# Editing a minibinder against a Pedobacter PemK/MazF toxin

The target is a type II toxin-antitoxin system PemK/MazF family toxin from Pedobacter.

Target sequence: MPAYKRGDVLLVYFPFSDDPNQSKLRPAVLLEDSIDDHIVVKCTKTDVSKYGPCIKVNKGSSEYEDMGLWEPTYISITETAELKKHDIHSYLGECPESLIDKIDELCEKHKKGN

Starting binder sequence: GDEERLAIVEVLAAETDNLIKAGKLAEAKITLEKAQNIMMEVKAGIPDDEDYTGREEEIIITLFELNYRHKQAQ

Co-folded model of the target and the binder:
């Protein structure tokens, strides 16, 4: 099996925060790839900008196509999960480096704003 | 309703595969876009929340599969 890398976009069973025994299949961006753990950030169609930092990926943009998305999407910076290999359904695509840089910038701002 | 739409998507996906095999990539792309649009209409009918549903999972997997075909048609 190929190794995943930071910035890969995966279709994953993302656990609910209030009931982690249940999950929903959705896109997510891989932030950290280790042998036993995959740290991902949630992608959602819902405009979550009022709840925390996010990046909107518009339909028709180059990053939308590179990421393998099918609808306008928000990358929700504060909604992360630790996944096992069996939580990963498939590979969708990858974030361009400029988008990974934006994710890093927002993660740093969020840490400082706490 | 949605069962009729999903049956149409299945037919369009099979037609797309045949068009790709025949090297008719422009026709394949048009046919695939029809299937994708139908699937987005079905998905729009599902409540916009984070609750798990088996129906939503099937729709997402279908969208993934259609998107994979879209990349092959380019």

All structures and outcomes here are computed rather than measured, and may not reflect real binding.

## Design 1: E50R

How does E50R alter the way the starting binder, our first running best, recognises the target?

Result: Predicted recognition worsens. The binder's loop residue E50 has no lasting contact with the target, yet reversing its charge leaves the binding position uncertain. The contacts do not explain why.

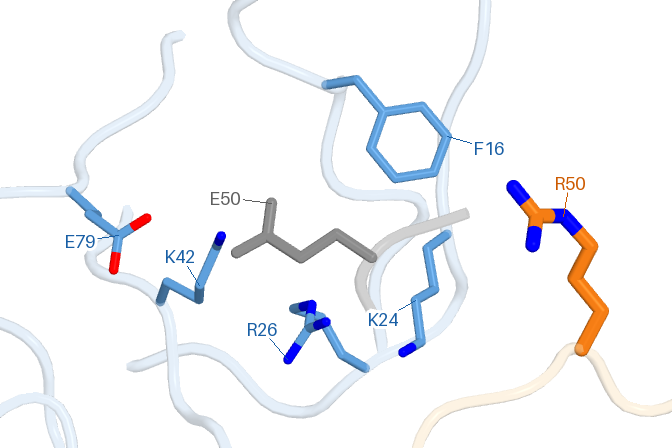
E50R overlaid on the earlier pose near target K24, R26 and K42, with the old side chain gray, the new one orange and target residues blue. Here and below, any dashes link polar atoms that lie close in one sampled model; the description keeps to bonds found in a majority of the models.

## Design 2: D48E, Y52A, F64M, N67D

Do these edits reduce the binder's hold on the target?

Result: Yes, the predicted hold is greatly reduced, with no reliable placement. In the running best, loop residue Y52 rests against target F16, S23 and K24, while D48 only grazes the target. On helix 3, F64 lies against target L11, H89, S90 and L92, and N67 hydrogen-bonds to the target's G68 backbone. Removing both aromatic rings may cost packing.

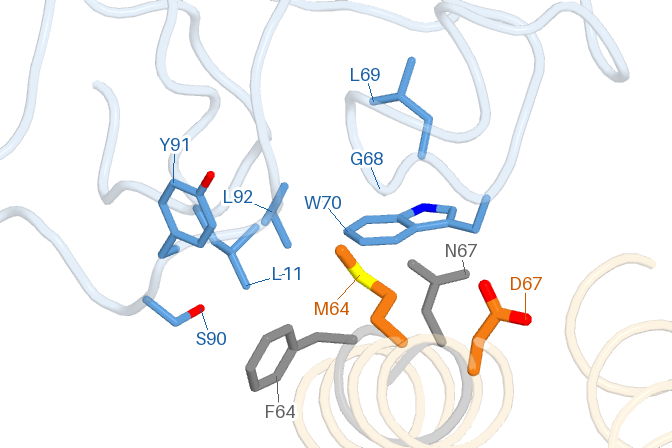
F64M and N67D overlaid on the earlier pose near target L11, G68 and L92.

## Design 3: Y52N, E56L, E57P, F64R

True or false: this variant and the running best bind about equally?

Result: False; predicted binding is far worse, and the pose is unclear. Besides replacing both rings, the edits remove the helix 3 glutamates that form a salt bridge with target K24 (E56) and a hydrogen bond with target Y13 (E57). Proline may also disrupt the helix.

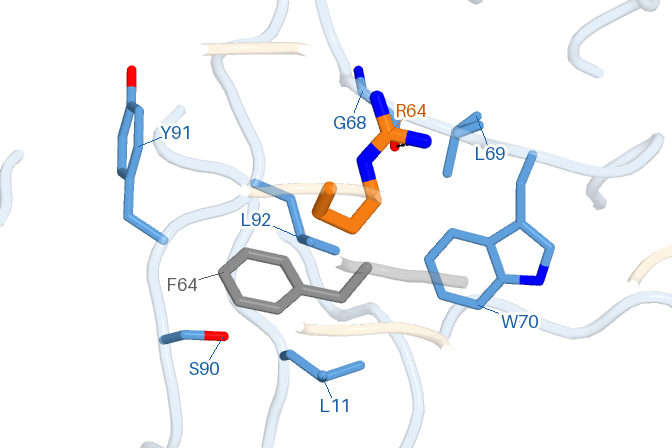
F64R near target L11, W70 and L92.

## Design 4: M40R, E57F

Can this variant out-bind the running best?

Result: No, it is predicted to fall far short, without a dependable pose. M40, on helix 2, originally leans on target E71. Arginine could in principle pair with that acid, but phenylalanine at 57 cannot keep the hydrogen bond to target Y13. Either edit may be responsible.

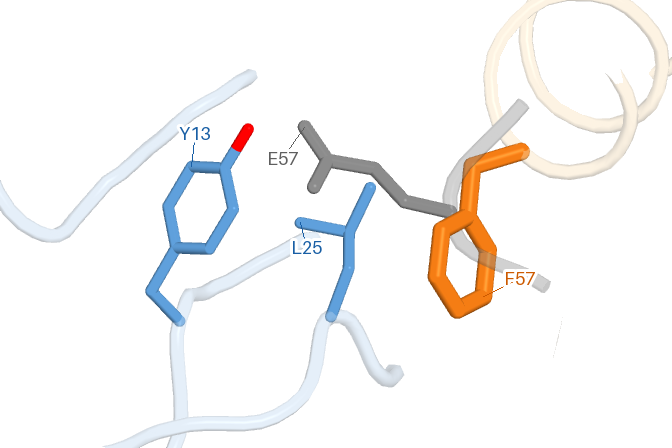
E57F overlaid on the earlier pose near target Y13 and L25.

## Design 5: D48L, F64V

How would you describe the impact of these edits on binding?

Result: Strongly negative, by prediction, and the binder's placement becomes doubtful. D48 only brushes target K45 and T46, so F64V is the more obvious suspect, though not isolated. Valine is hydrophobic but probably too short to span target L11 and L92.

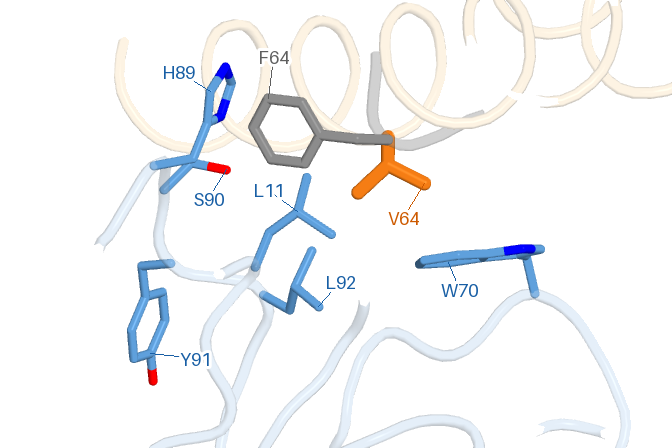
F64V near target L11, H89 and L92.

## Design 6: M40I, D51L, F64S, E65D

How do these edits alter recognition of the target?

Result: Predicted recognition worsens sharply, and no clear pose emerges. Binder D51 and E65 have no regular contacts to lose. Isoleucine may fit differently against target E71, while small, polar serine is an unlikely substitute for a ring among the target's leucines.

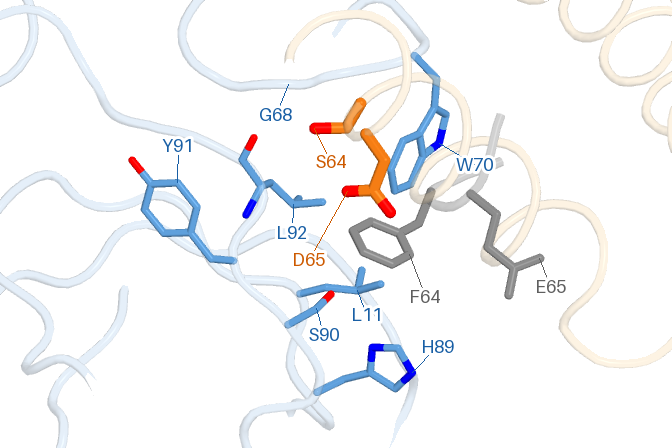
F64S and E65D overlaid on the earlier pose near target L11 and L92.

## Design 7: M40Y, Y52I, E57F, F64V

Do these edits loosen the binder's hold?

Result: Yes, the modelled hold is much weaker and the placement unresolved. Every edited position contacts the target in the running best. New rings at 40 and 57 apparently cannot make up for those removed at 52 and 64, suggesting that location matters more than aromatic content.

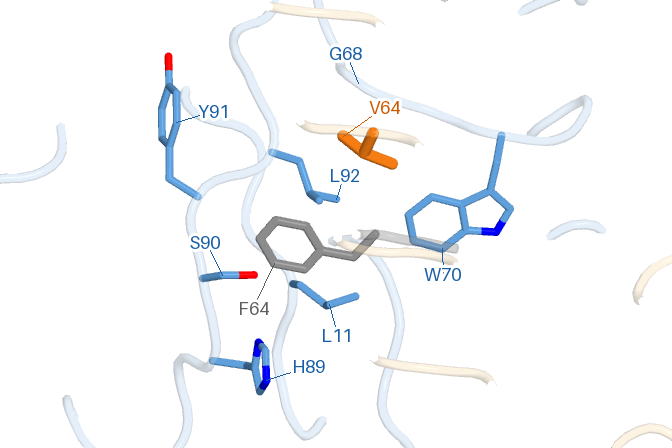
F64V overlaid on the earlier pose near target L11, H89 and L92.

## Design 8: K43W, E50D, L63F, K71T

True or false: this variant binds about as well as the running best?

Result: False; it is predicted to bind worse, with an uncertain pose. Tryptophan cannot keep the salt bridge from K43, on helix 2, to target E71. The edits also alter L63, which sits against target W70, and K71, which hydrogen-bonds to the target's L92 backbone. Their effects cannot be separated.

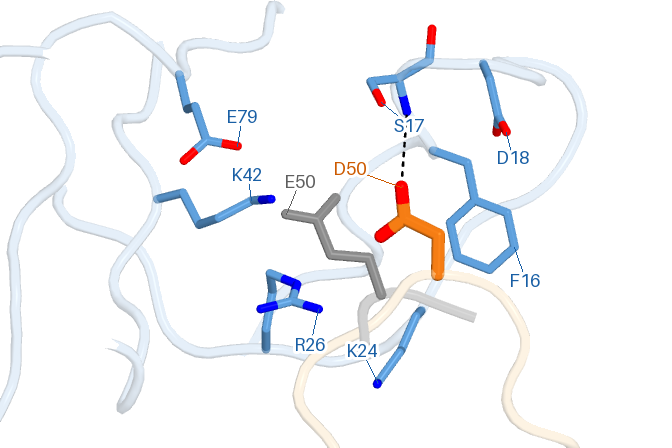
E50D near target K24, R26 and K42.

## Design 9: K24N, M40I, D51L, F64S

Can this variant out-bind the running best?

Result: No, predicted binding falls far short, again without a trustworthy pose. The binder's own K24 lies in a loop with no stable target contact. The remaining edits repeat design 6, so lost packing at 64 is again plausible.

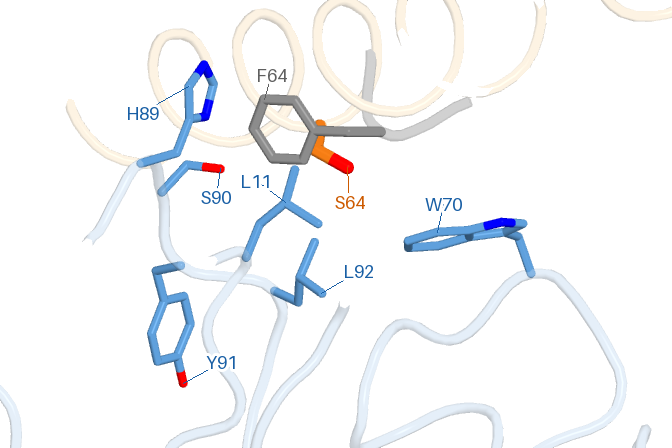
F64S near target L11, H89 and L92.

## Design 10: E50D, L63G

What is the impact of this pair on binding?

Result: Strongly negative, most likely, with no settled placement in the prediction. Glycine removes the side chain lying against target W70 and tends to destabilise helices. E50D is chemically milder, but cannot be cleared, since E50R shows this position is sensitive.

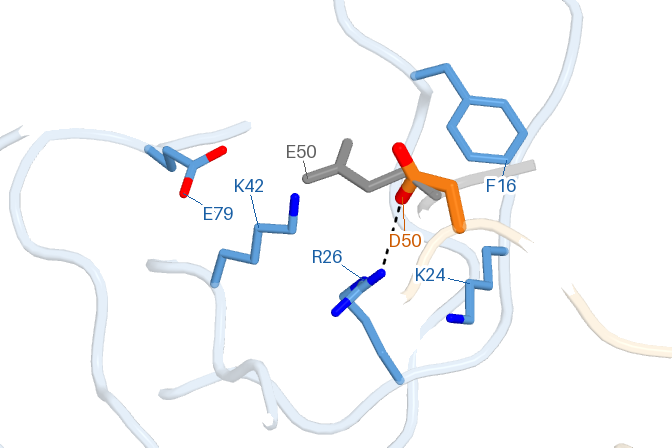
E50D near target F16, K24 and R26.

## Design 11: D51K, L63Y

How do these edits alter recognition of the target?

Result: Predicted recognition improves greatly, making this the running best. Where D51 had no consistent contact, the longer lysine lies against target F16, Q22 and S23 and hydrogen-bonds to Q22. Y63 keeps leucine's contact with target W70.

The pose also shifts. Binder M39 and K43 now meet target W70, and Q36 hydrogen-bonds to its backbone, while E56 and E57 lose target K24 and Y13. The new loop contacts and fuller enclosure of W70 may both help; neither edit is tested alone.

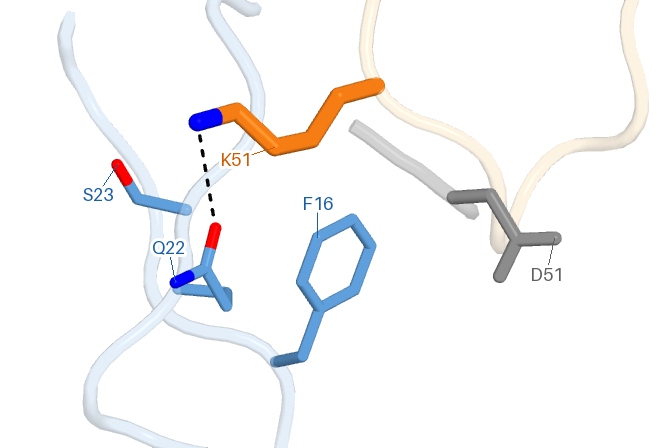
D51K with target F16, Q22 and S23.

## Design 12: K43L, Y52D

Does this pair reduce the binder's hold?

Result: Yes, the predicted hold drops steeply. Leucine still touches target W70 and adds a backbone hydrogen bond to target K45, but gives up the salt bridge with target E71. Y52, now lying across target K24 and L25, becomes an aspartate that reaches only K24. New polar contacts from binder D48 apparently do not compensate.

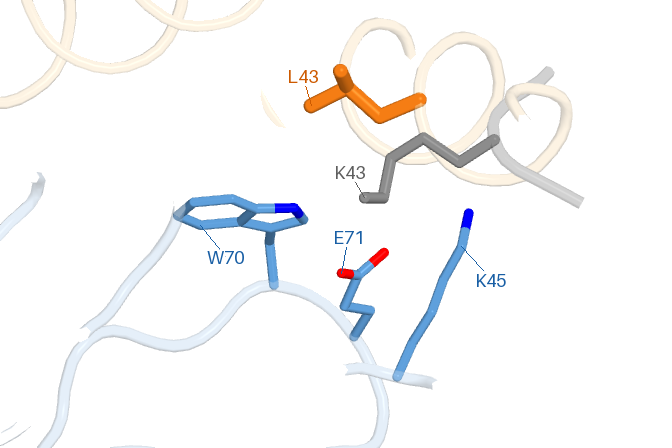
K43L with target K45, W70 and E71.

## Design 13: N67H

True or false: the N67H variant and the running best bind about equally?

Result: False; predicted binding is far worse. In the shifted pose N67 only skims target G68, and histidine merely grazes target L92. The larger ring may fit poorly among these neighbours, but such faint contacts do not explain so large a loss.

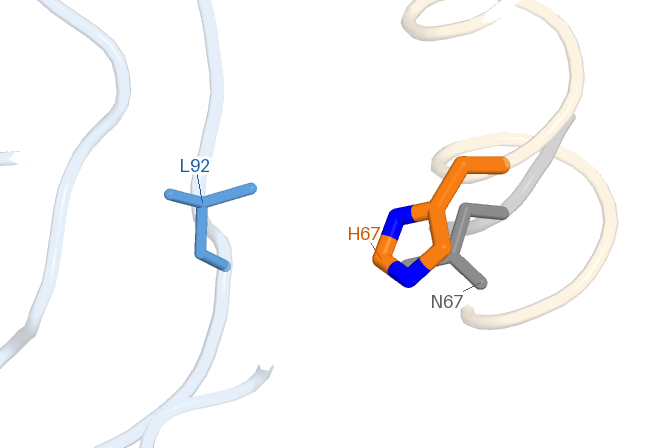
N67H near target L92, with the old binder overlaid on the new pose.

## Design 14: M39F

Can the M39F variant out-bind the running best?

Result: Yes, it is predicted to, and it becomes the running best. Both side chains reach from helix 2 to target W70, but phenylalanine may offer the indole a broader, more rigid surface. Binder M40 now joins that contact, although D48 loses a backbone hydrogen bond to target R26.

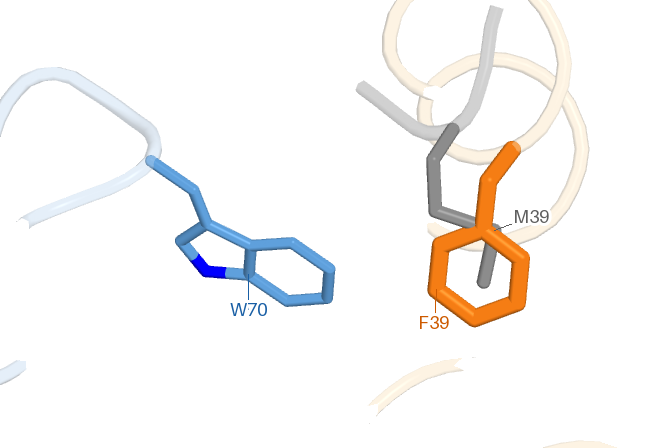
M39F with target W70.

## Design 15: Y52M

How would you describe the impact of Y52M on binding?

Result: Strongly negative, by prediction. Methionine keeps the contact with target K24 but loses L25, and binder K51 loses its hydrogen bond to target Q22, though backbone bonds appear nearby. This lone edit suggests that tyrosine's broad ring supports the loop, consistent with every earlier replacement at 52.

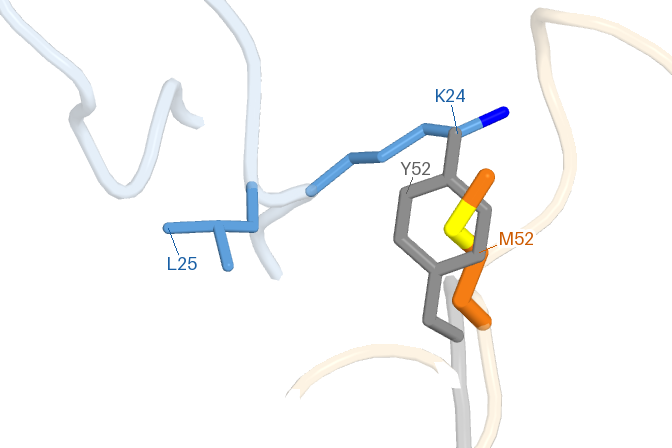
Y52M with target K24 and L25.

## Design 16: F39M, Y63L, E65D, N67H

How do these edits alter recognition of the target?

Result: Predicted recognition improves, giving a new running best. Positions 39 and 63 return to their starting residues and still touch target W70, while binder D65 makes no regular contact. H67 now nestles against target G68 and W70 and hydrogen-bonds to the L69 backbone.

N67H fared badly alone, so its fit seems to depend on context. Perhaps leucine at 63, about a helical turn away, leaves room that tyrosine did not, though no edit is isolated here.

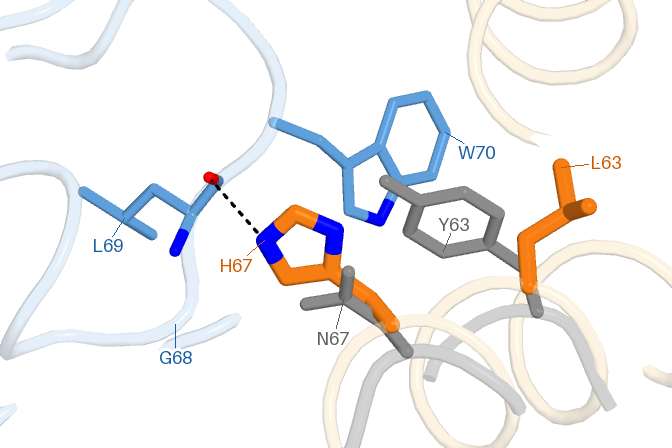
N67H and Y63L with target G68, L69 and W70.

## Design 17: D48Y, I61L, F64M, K71T

Do these edits reduce the binder's hold?

Result: Yes, the predicted hold is far weaker, and the pose becomes unreliable. D48 by now forms a salt bridge with target R26 and a hydrogen bond with T44, and tyrosine lacks its charge. The other edits alter I61 against target L25 and H89, F64 against target L11, W70 and L92, and K71's bonds to the target's E65 and D66 backbone. Any could contribute.

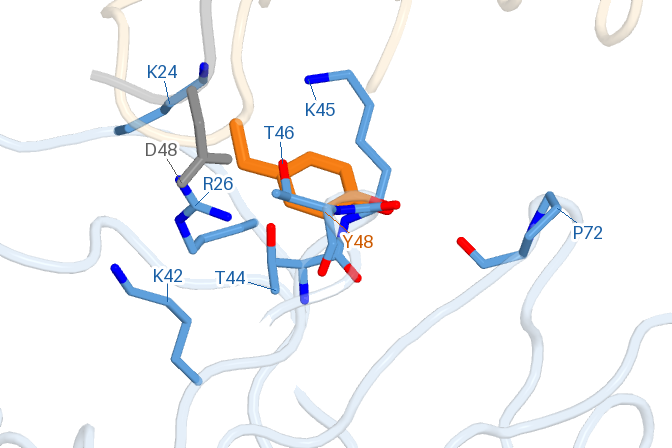
D48Y overlaid on the earlier pose near target K24, R26 and T44.

## What this target wants from a binder

Design 16 is the overall best, with a confidently modelled interface and far better predicted binding than the start. It retains D51K, E65D and N67H.

Final binder sequence: GDEERLAIVEVLAAETDNLIKAGKLAEAKITLEKAQNIMMEVKAGIPDDEKYTGREEEIIITLFDLHYRHKQAQ

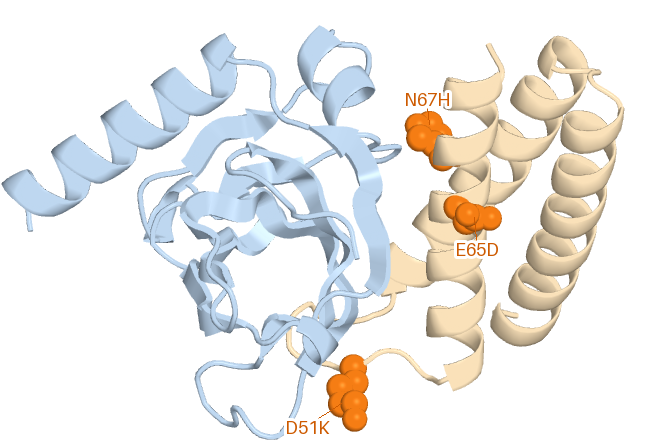
The final complex, with the target pale blue, the binder pale orange and side chains that differ from the start as orange spheres.

The predictions favor surrounding target W70 with largely hydrophobic side chains: binder M39, M40, L63 and F64. Phenylalanine also suits 39 alongside Y63, whereas histidine at 67 is favored only with its accompanying edits. Binder I60 and I61 cover target L25, and F64 reaches target L11 and L92.

In the binder's loop, they favor tyrosine at 52 across target K24 and L25, lysine at 51 reaching F16 and Q22, and aspartate at 48 pairing with R26. On helix 2, K43 supplies a positive partner for target E71.

They disfavor replacing Y52 or putting arginine at 50. Every design that replaces F64, removes K43's charge or puts glycine at 63 also fares worse in prediction, although those edits always come with others.